# Designing a Binder Against a Helical, Charge-Patterned Surface

The target is a DUF1311 domain-containing protein from *Bradyrhizobium*. The site considered here is built from helices, and its chemistry is mixed. Greasy residues (L32, L73, L77, F94) lie among positive ones (K36, R70, K74), negative ones (D33, D43, E101) and polar ones (N47, Q69, T80). A binder must cover the greasy patches while giving each nearby charge a suitable partner.

Target sequence: MLVLGTSAVRAQQSAEFDACMAKAEGVSTKMLDCGKAEIGKWDTRLNTAYQAVLASSKGEAHAQLLGEQRAWLKHHLSETHRLAADPNNGSVAFLDSQAFELKDIADRTLVLEKRAQGSR

Starting binder, an 83-residue minibinder: DDDIDILFQLLRRRILDFFYFFFKKASKGGPDDPKVKDLKKKYEIAMSLLQSIDIDNFDFDDPDDLEAFESLLFFLGFDDDDD

Predicted complex (target, then binder):
Amino acid sequence: MLVLGTSAVRAQQSAEFDACMAKAEGVSTKMLDCGKAEIGKWDTRLNTAYQAVLASSKGEAHAQLLGEQRAWLKHHLSETHRLAADPNNGSVAFLDSQAFELKDIADRTLVLEKRAQGSR
Amino acid sequence: DDDIDILFQLLRRRILDFFYFFFKKASKGGPDDPKVKDLKKKYEIAMSLLQSIDIDNFDFDDPDDLEAFESLLFFLGFDDDDD
């Protein structure tokens, strides 16, 4: 019997990212490369989803969307900075910051993609 | 408006690219590397500028807001051929 992964796990992390991290073998600069690539994929999806919701929003819903995205951006950047600003500037702080960045952009993207589908 | 939010998405992308570049350089060169020191100074200036920008009330037609945004992009800029 084959063990099958869940769809929810694949929605947030790709098999390509997992393979990249395994090949990095704990080397911080290689792990940062893996995260950069995965974040780049989510960035494209985020921008696409946000534009779709913007295009379908009007009036109060449009104003609320703008406010929500700006609030998300403020928290996203502030928390990414806070995690990276460890006094040691060590690779662990940078990896923790990137891990938050990846999770946070993926979560926001999924929310926006669901709203884009619901706007139909 | 919609143009302003497109600019903030560009800002987010620029900030995150800068973090990645700085993190990678800092991991390789250590704190005494002249390039790492320069990037850290730019990072600290950029984060100070970002804290001063009122994203909730940003007005693209206000020249002071636009200048602050452009200054932030300038300090977050890295020369792609200077790596």

Most of the starting contacts come from the binder's long first helix, with help from helix 2 and the loop after it. Every structure and every outcome below is computed; none has been measured. In each round, substitutions are made in the working design, which is replaced only when the modelled interface improves.

## Round 1: F to Q at position 19

Binder residue F19, in helix 1, rests against the target's T80. The substitution puts a polar amide in place of the aromatic ring.

The modelled interface improves, and Q19 enters the working design. Q19 now hydrogen-bonds to T80, while binder Y43 loses its hydrogen bond to target H81. A likely reason is that a polar side chain suits threonine better than a purely greasy ring does.

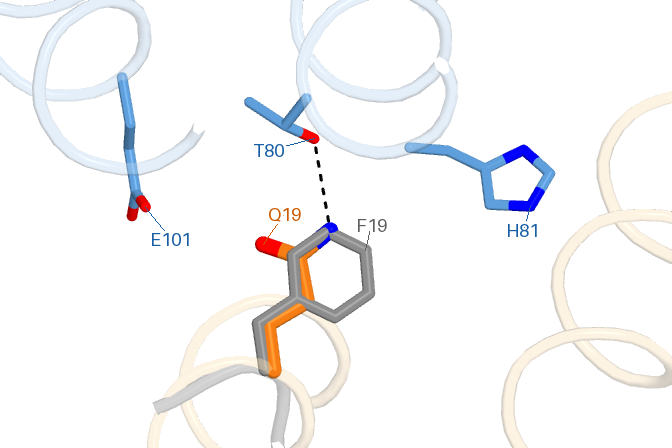
Close-up of F to Q at position 19 with target residues T80, H81 and E101; the old side chain is gray, the new one orange and the target's residues blue. In every panel, a dashed line is a polar contact in that particular model; the description keeps to bonds found in a majority of the models.

## Round 2: D to V at position 5

D5, near the start of helix 1, hydrogen-bonds to the target's Y50 and forms a salt bridge with its R70. Valine is greasy and uncharged.

With valine, the modelled interface deteriorates, so D5 stays. V5 leans on target Y50 and Q69, the binder shifts, and D2 loses its hydrogen bond to H62. Probably the main cost is leaving R70's positive charge without its partner at this position.

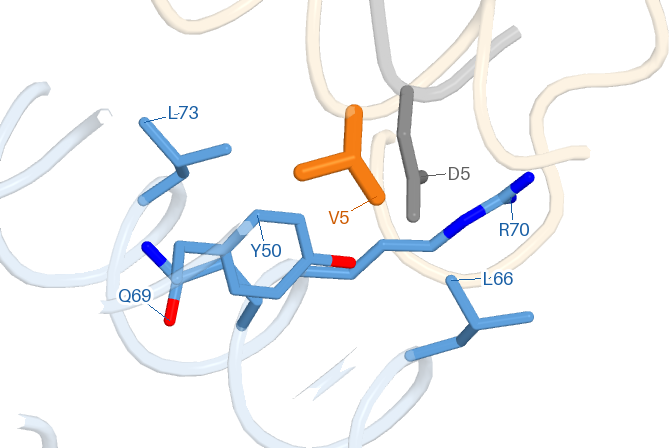
Close-up of D to V at position 5, with target residues Y50, L66, Q69, R70 and L73.

## Round 3: F to I at position 8 and F to W at position 23

Both residues are in helix 1. F8 covers the target's L73, and F23 lies against L32, A84, F94 and S97.

The pair makes the modelled interface deteriorate, and neither change is kept. I8 still covers L73 and adds R70; W23 keeps all its neighbors and adds Q98. The losses are elsewhere: binder L16 leaves L77, F22 leaves F94, and E44 gives up a hydrogen bond to H81. The direct contacts don't explain the result, and the two effects can't be separated.

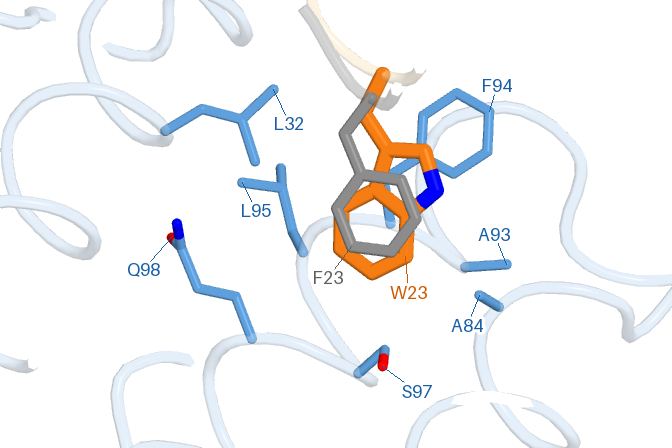
Close-up of F to W at position 23, with target residues L32, A84, F94, S97 and Q98 among those drawn.

## Round 4: Y to L at position 20 and M to Y at position 47

Y20, in helix 1, hydrogen-bonds to the target's D33 and lies along K36. M47, in helix 2, touches H81.

Together these substitutions improve the modelled interface, and both join the working design. L20 trades the bond to D33 for contact with L32, keeping K36. Y47 spreads over L77, S78 and H81. Q19 loses its hydrogen bond to T80 but now meets F94. Better greasy and aromatic coverage may be the reason, though the pair doesn't show which change matters more.

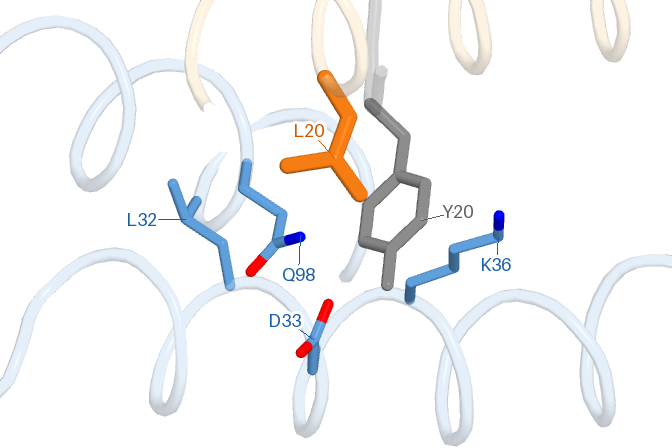
Close-up of Y to L at position 20, with target residues L32, D33, K36 and Q98.

## Round 5: D to E at position 56

D56 sits in the loop after helix 2 and forms a salt bridge with the target's R70. Glutamate carries the same charge on a side chain one carbon longer.

Here the modelled interface deteriorates, and D56 remains. E56 still touches R70 but without the salt bridge, and the backbone of binder I53 loses its hydrogen bond to K74. Since the charge is unchanged, the extra length is the likelier culprit.

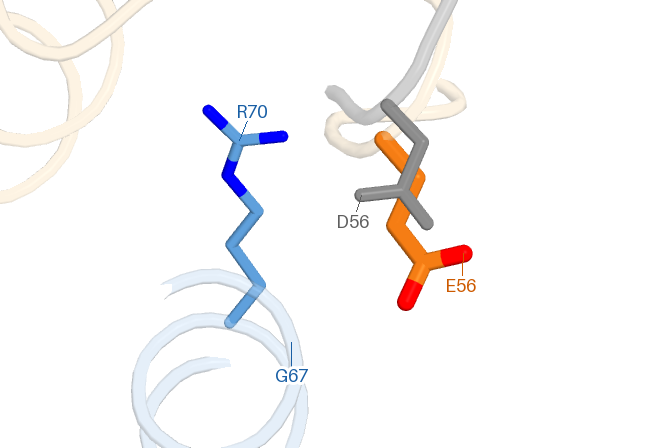
Close-up of D to E at position 56, with target residues G67 and R70.

## Round 6: Q to R at position 9 and D to E at position 56

Q9, in helix 1, only grazes its target neighbors, among them D43, N47 and W72. D56 again holds R70 by a salt bridge.

The modelled interface deteriorates, and the working design is unchanged. R9 gains a salt bridge with D43, and E56 gains one with K74. But the binder shifts: D5 loses its salt bridge with R70, and R12 leaves W72. The new charge pairs apparently don't repay what the shift costs.

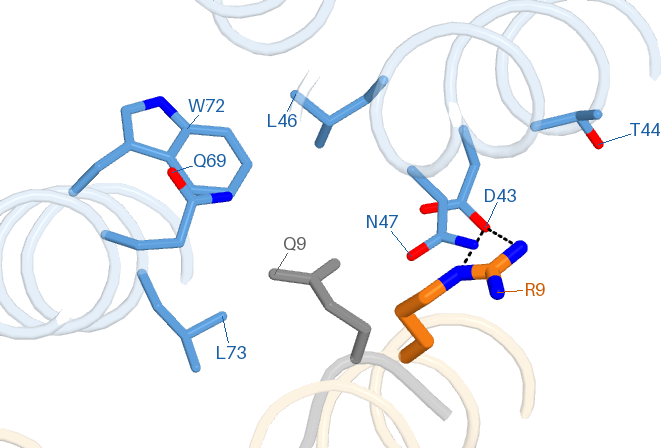
Close-up of Q to R at position 9, with target residues D43, N47, Q69, W72 and L73 among those drawn.

## Round 7: F to N at position 23 and D to E at position 56

F23 now lies against the target's S28, T29, L32, S91 and F94. D56 still forms its salt bridge with R70.

This time the modelled interface improves, and both substitutions are carried forward. N23 keeps only F94, and E56 touches R70 without a salt bridge. Nearby, D5 moves from Y50 to L66, I6 reaches L54, and Q9 reaches Y50. The smaller contact at position 23 doesn't explain the gain. Glutamate alone did harm in an earlier background, so asparagine may be what helps, but it isn't tested by itself.

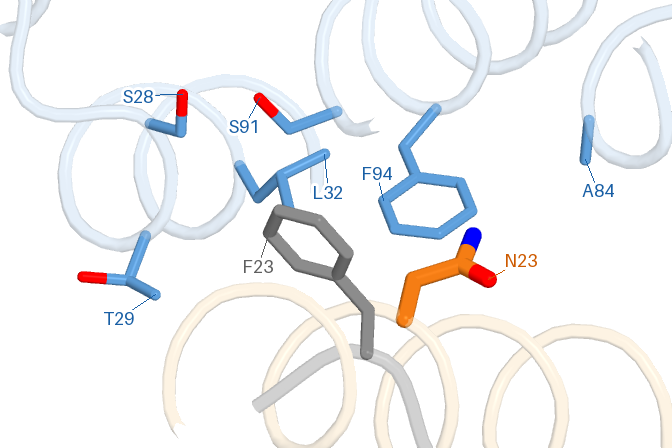
Close-up of F to N at position 23, with target residues S28, T29, L32, A84, S91 and F94.

## Round 8: I to L at position 53

I53 is in the loop after helix 2, where its backbone, not its side chain, hydrogen-bonds to the target's K74.

The modelled interface deteriorates sharply, and I53 is retained. L53 has no lasting contact with the target, and the backbone of binder Q51 also loses its hydrogen bond to K74. Leucine matches isoleucine in size and greasiness but branches differently, so the change may disturb the loop's shape.

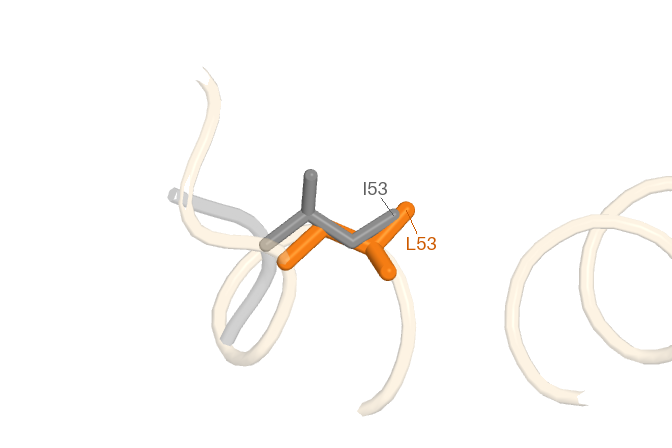
Close-up of I to L at position 53, with no target residue close enough to be drawn.

## Round 9: D to L at position 5

In the working design, D5 touches the target's L66 and forms a salt bridge with R70. Leucine offers a larger greasy side chain than the valine tried earlier.

The result is again a deterioration of the modelled interface, so aspartate stays. L5 settles against L46, N47 and Y50, and the binder shifts. D2 takes over the salt bridge with R70 but gives up its hydrogen bond to H62. As with valine, losing the negative charge at position 5 is the probable cause.

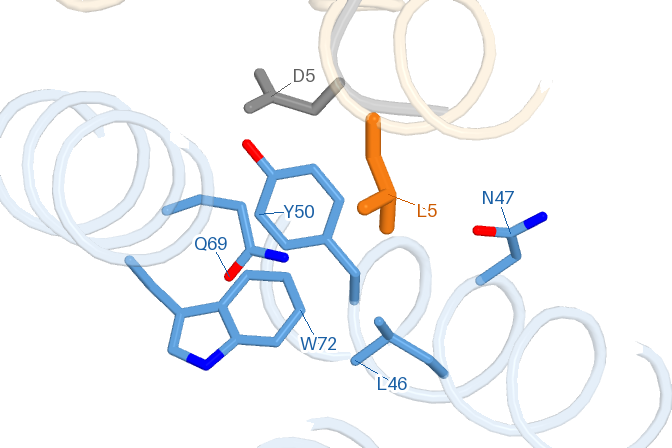
Close-up of D to L at position 5, the old binder laid onto the new pose, with target residues L46, N47, Y50, Q69 and W72.

## Round 10: Q to R at position 9 and R to L at position 12

Q9 hydrogen-bonds to the target's Q69 and touches Y50. R12, one helical turn along, forms a salt bridge with D43, hydrogen-bonds to N47, and lies against W72, L73 and H76.

The modelled interface deteriorates sharply, and neither change is kept. R9 picks up both D43 and N47, while L12 meets only L77. The binder shifts, and D5 loses R70. Moving the positive charge from position 12 to position 9 seems a poor substitute, though the two effects remain tangled.

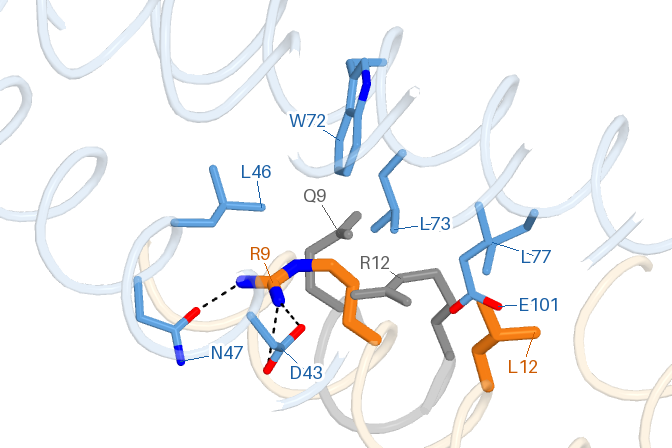
Close-up of Q to R at position 9 and R to L at position 12, the old binder laid onto the new pose, with target residues D43, N47, W72, L73 and L77 among those drawn.

## Round 11: D to F at position 2 and L to M at position 16

D2, at the start of helix 1, hydrogen-bonds to the target's H62 and touches L54. L16, mid-helix, covers L77, T80 and E101.

The pair causes a sharp deterioration of the modelled interface, leaving the working design as it was. F2 finds no stable place on the target, and M16 loses L77. I6 also leaves L54. Phenylalanine can't replace aspartate's polar link to H62, which may be part of the cost.

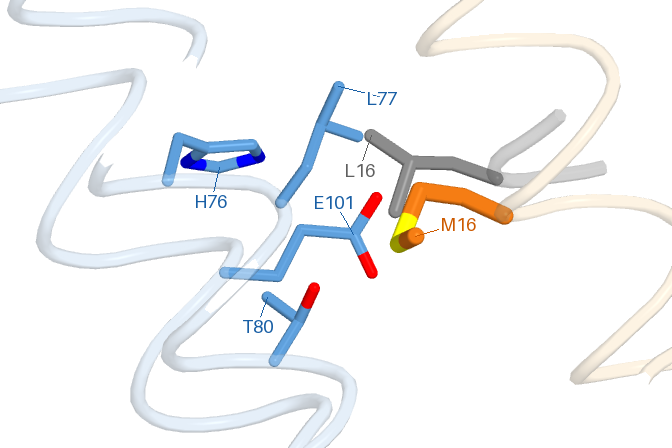
Close-up of L to M at position 16, with target residues H76, L77, T80 and E101.

## Round 12: R to N at position 13 and L to N at position 16

R13 lies against the target's D43, and L16 again covers L77, T80 and E101. Both substitutions install a small, neutral, polar side chain.

The modelled interface deteriorates sharply, and both original residues stay. N13 only brushes D43, and N16 turns up beside K36. The binder shifts, with D2 taking over R70 from D5. Losing a positive charge near D43 and a greasy side chain near L77 could each contribute.

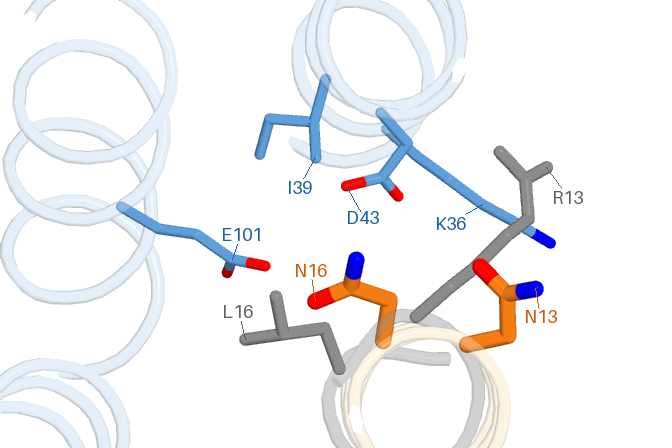
Close-up of R to N at position 13 and L to N at position 16, the old binder laid onto the new pose, with target residues K36, I39, D43 and E101.

## Round 13: I to Y at position 6 and R to L at position 12

I6 touches the target's Q51 and L54. R12 holds D43 and N47 while lying against W72, L73 and H76.

Again the modelled interface deteriorates sharply, and the working design stands. Y6 moves to N47, and L12 keeps only H76. The binder shifts, losing D2's bond to H62 and Q9's to Q69. An uncharged leucine can't form a salt bridge with D43, a plausible part of the loss.

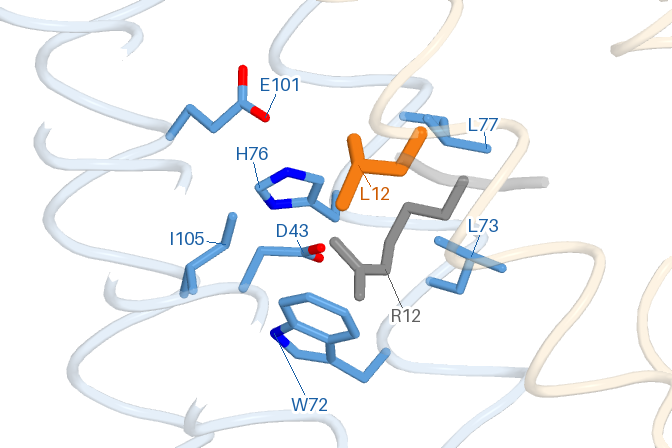
Close-up of R to L at position 12, with target residues D43, W72, L73, H76 and L77 among those drawn.

## Round 14: D to Y at position 2 and K to D at position 28

D2 hydrogen-bonds to the target's H62 and touches L54. K28, near the end of helix 1, lies against T29.

The modelled interface deteriorates, and neither substitution is adopted. Y2 merely skims L54, and D28 reaches nothing. D5 gains a hydrogen bond to Y50 but leaves L66. The lost link to H62 may matter, but the pair leaves each share unknown.

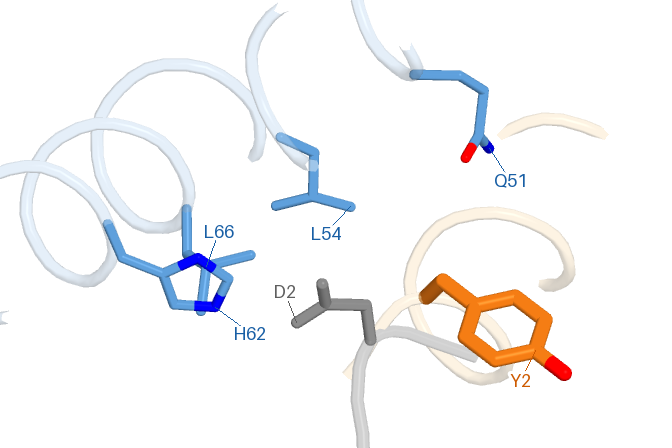
Close-up of D to Y at position 2, with target residues Q51, L54, H62 and L66.

## Round 15: D to S at position 17

D17, in helix 1, has no lasting contact with the target in the working design. Serine is smaller and uncharged.

The modelled interface deteriorates sharply, and D17 is kept. With serine, the prediction no longer settles on a trustworthy arrangement of the two proteins, so there are no new contacts to interpret. The old contacts don't explain the result either.

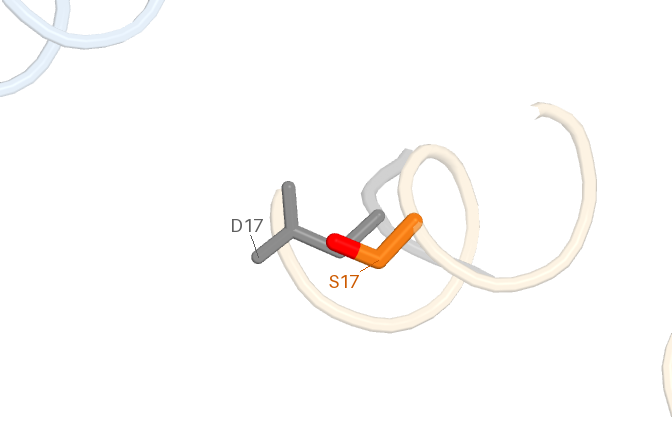
Close-up of D to S at position 17, with no target residue close enough to be drawn.

## Round 16: L to G at position 16 and E to R at position 56

L16 covers the target's L77, T80 and E101. E56, in the loop, touches R70.

The modelled interface deteriorates sharply, and both changes are dropped. G16 just grazes K36, R56 moves to A71, and the binder shifts. Glycine has no side chain with which to cover L77, and arginine puts a positive charge near R70; either could contribute.

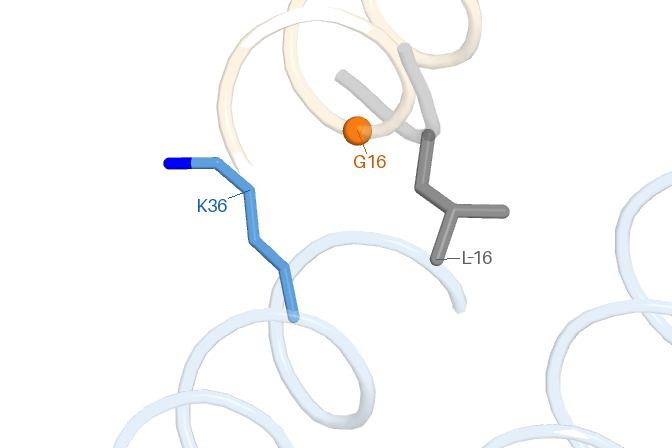
Close-up of L to G at position 16, the old binder laid onto the new pose, with target residue K36.

## The design that results

The best design is the one reached in round 7. It carries Q19, L20, N23, Y47 and E56, and its modelled interface is far better than the starting one.

Final binder: DDDIDILFQLLRRRILDFQLFFNKKASKGGPDDPKVKDLKKKYEIAYSLLQSIDIENFDFDDPDDLEAFESLLFFLGFDDDDD

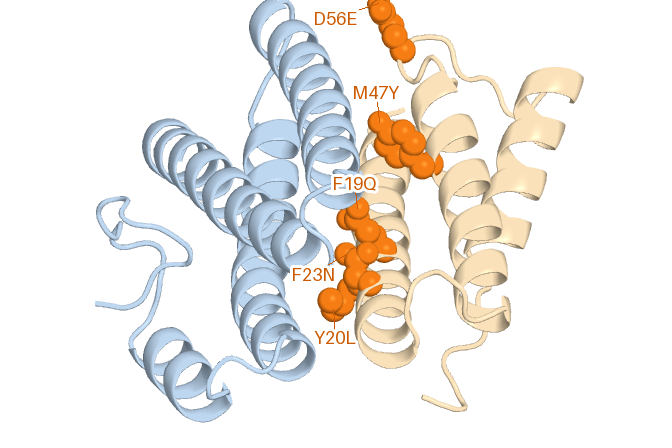
The whole final complex, target pale blue and binder pale orange, with the side chains that differ from the start as orange spheres.

## What this target wants from a binder

The predictions favor a first helix that matches the target's charges at one end and covers its greasy surface further along. Position 5 has the clearest case: aspartate faces R70, and both greasy replacements, each tried alone, do worse. Aspartate at position 2, beside H62, also looks valuable, though its aromatic replacements were tested only in pairs.

Arginine at position 12 suits D43 and its neighbors, and leucine there appears only in pairs that fare much worse. Arginine at position 9 brings no gain in either pairing. At position 16, the predictions favor a leucine over L77; methionine, asparagine and glycine all fail there, always with a partner change.

Further along, glutamine at position 19 is favored on its own. Leucine at position 20 and tyrosine at position 47 are favored as a pair, and asparagine at position 23 only alongside glutamate at position 56. That glutamate does worse by itself, so its value seems to depend on context.

Isoleucine at position 53 and aspartate at position 17 are best left alone, even though neither side chain explains why through its contacts. The broader caution is to avoid trading a matched charge for grease, and to avoid judging a substitution only by the contacts it gains, since a shift of the whole binder can cost more.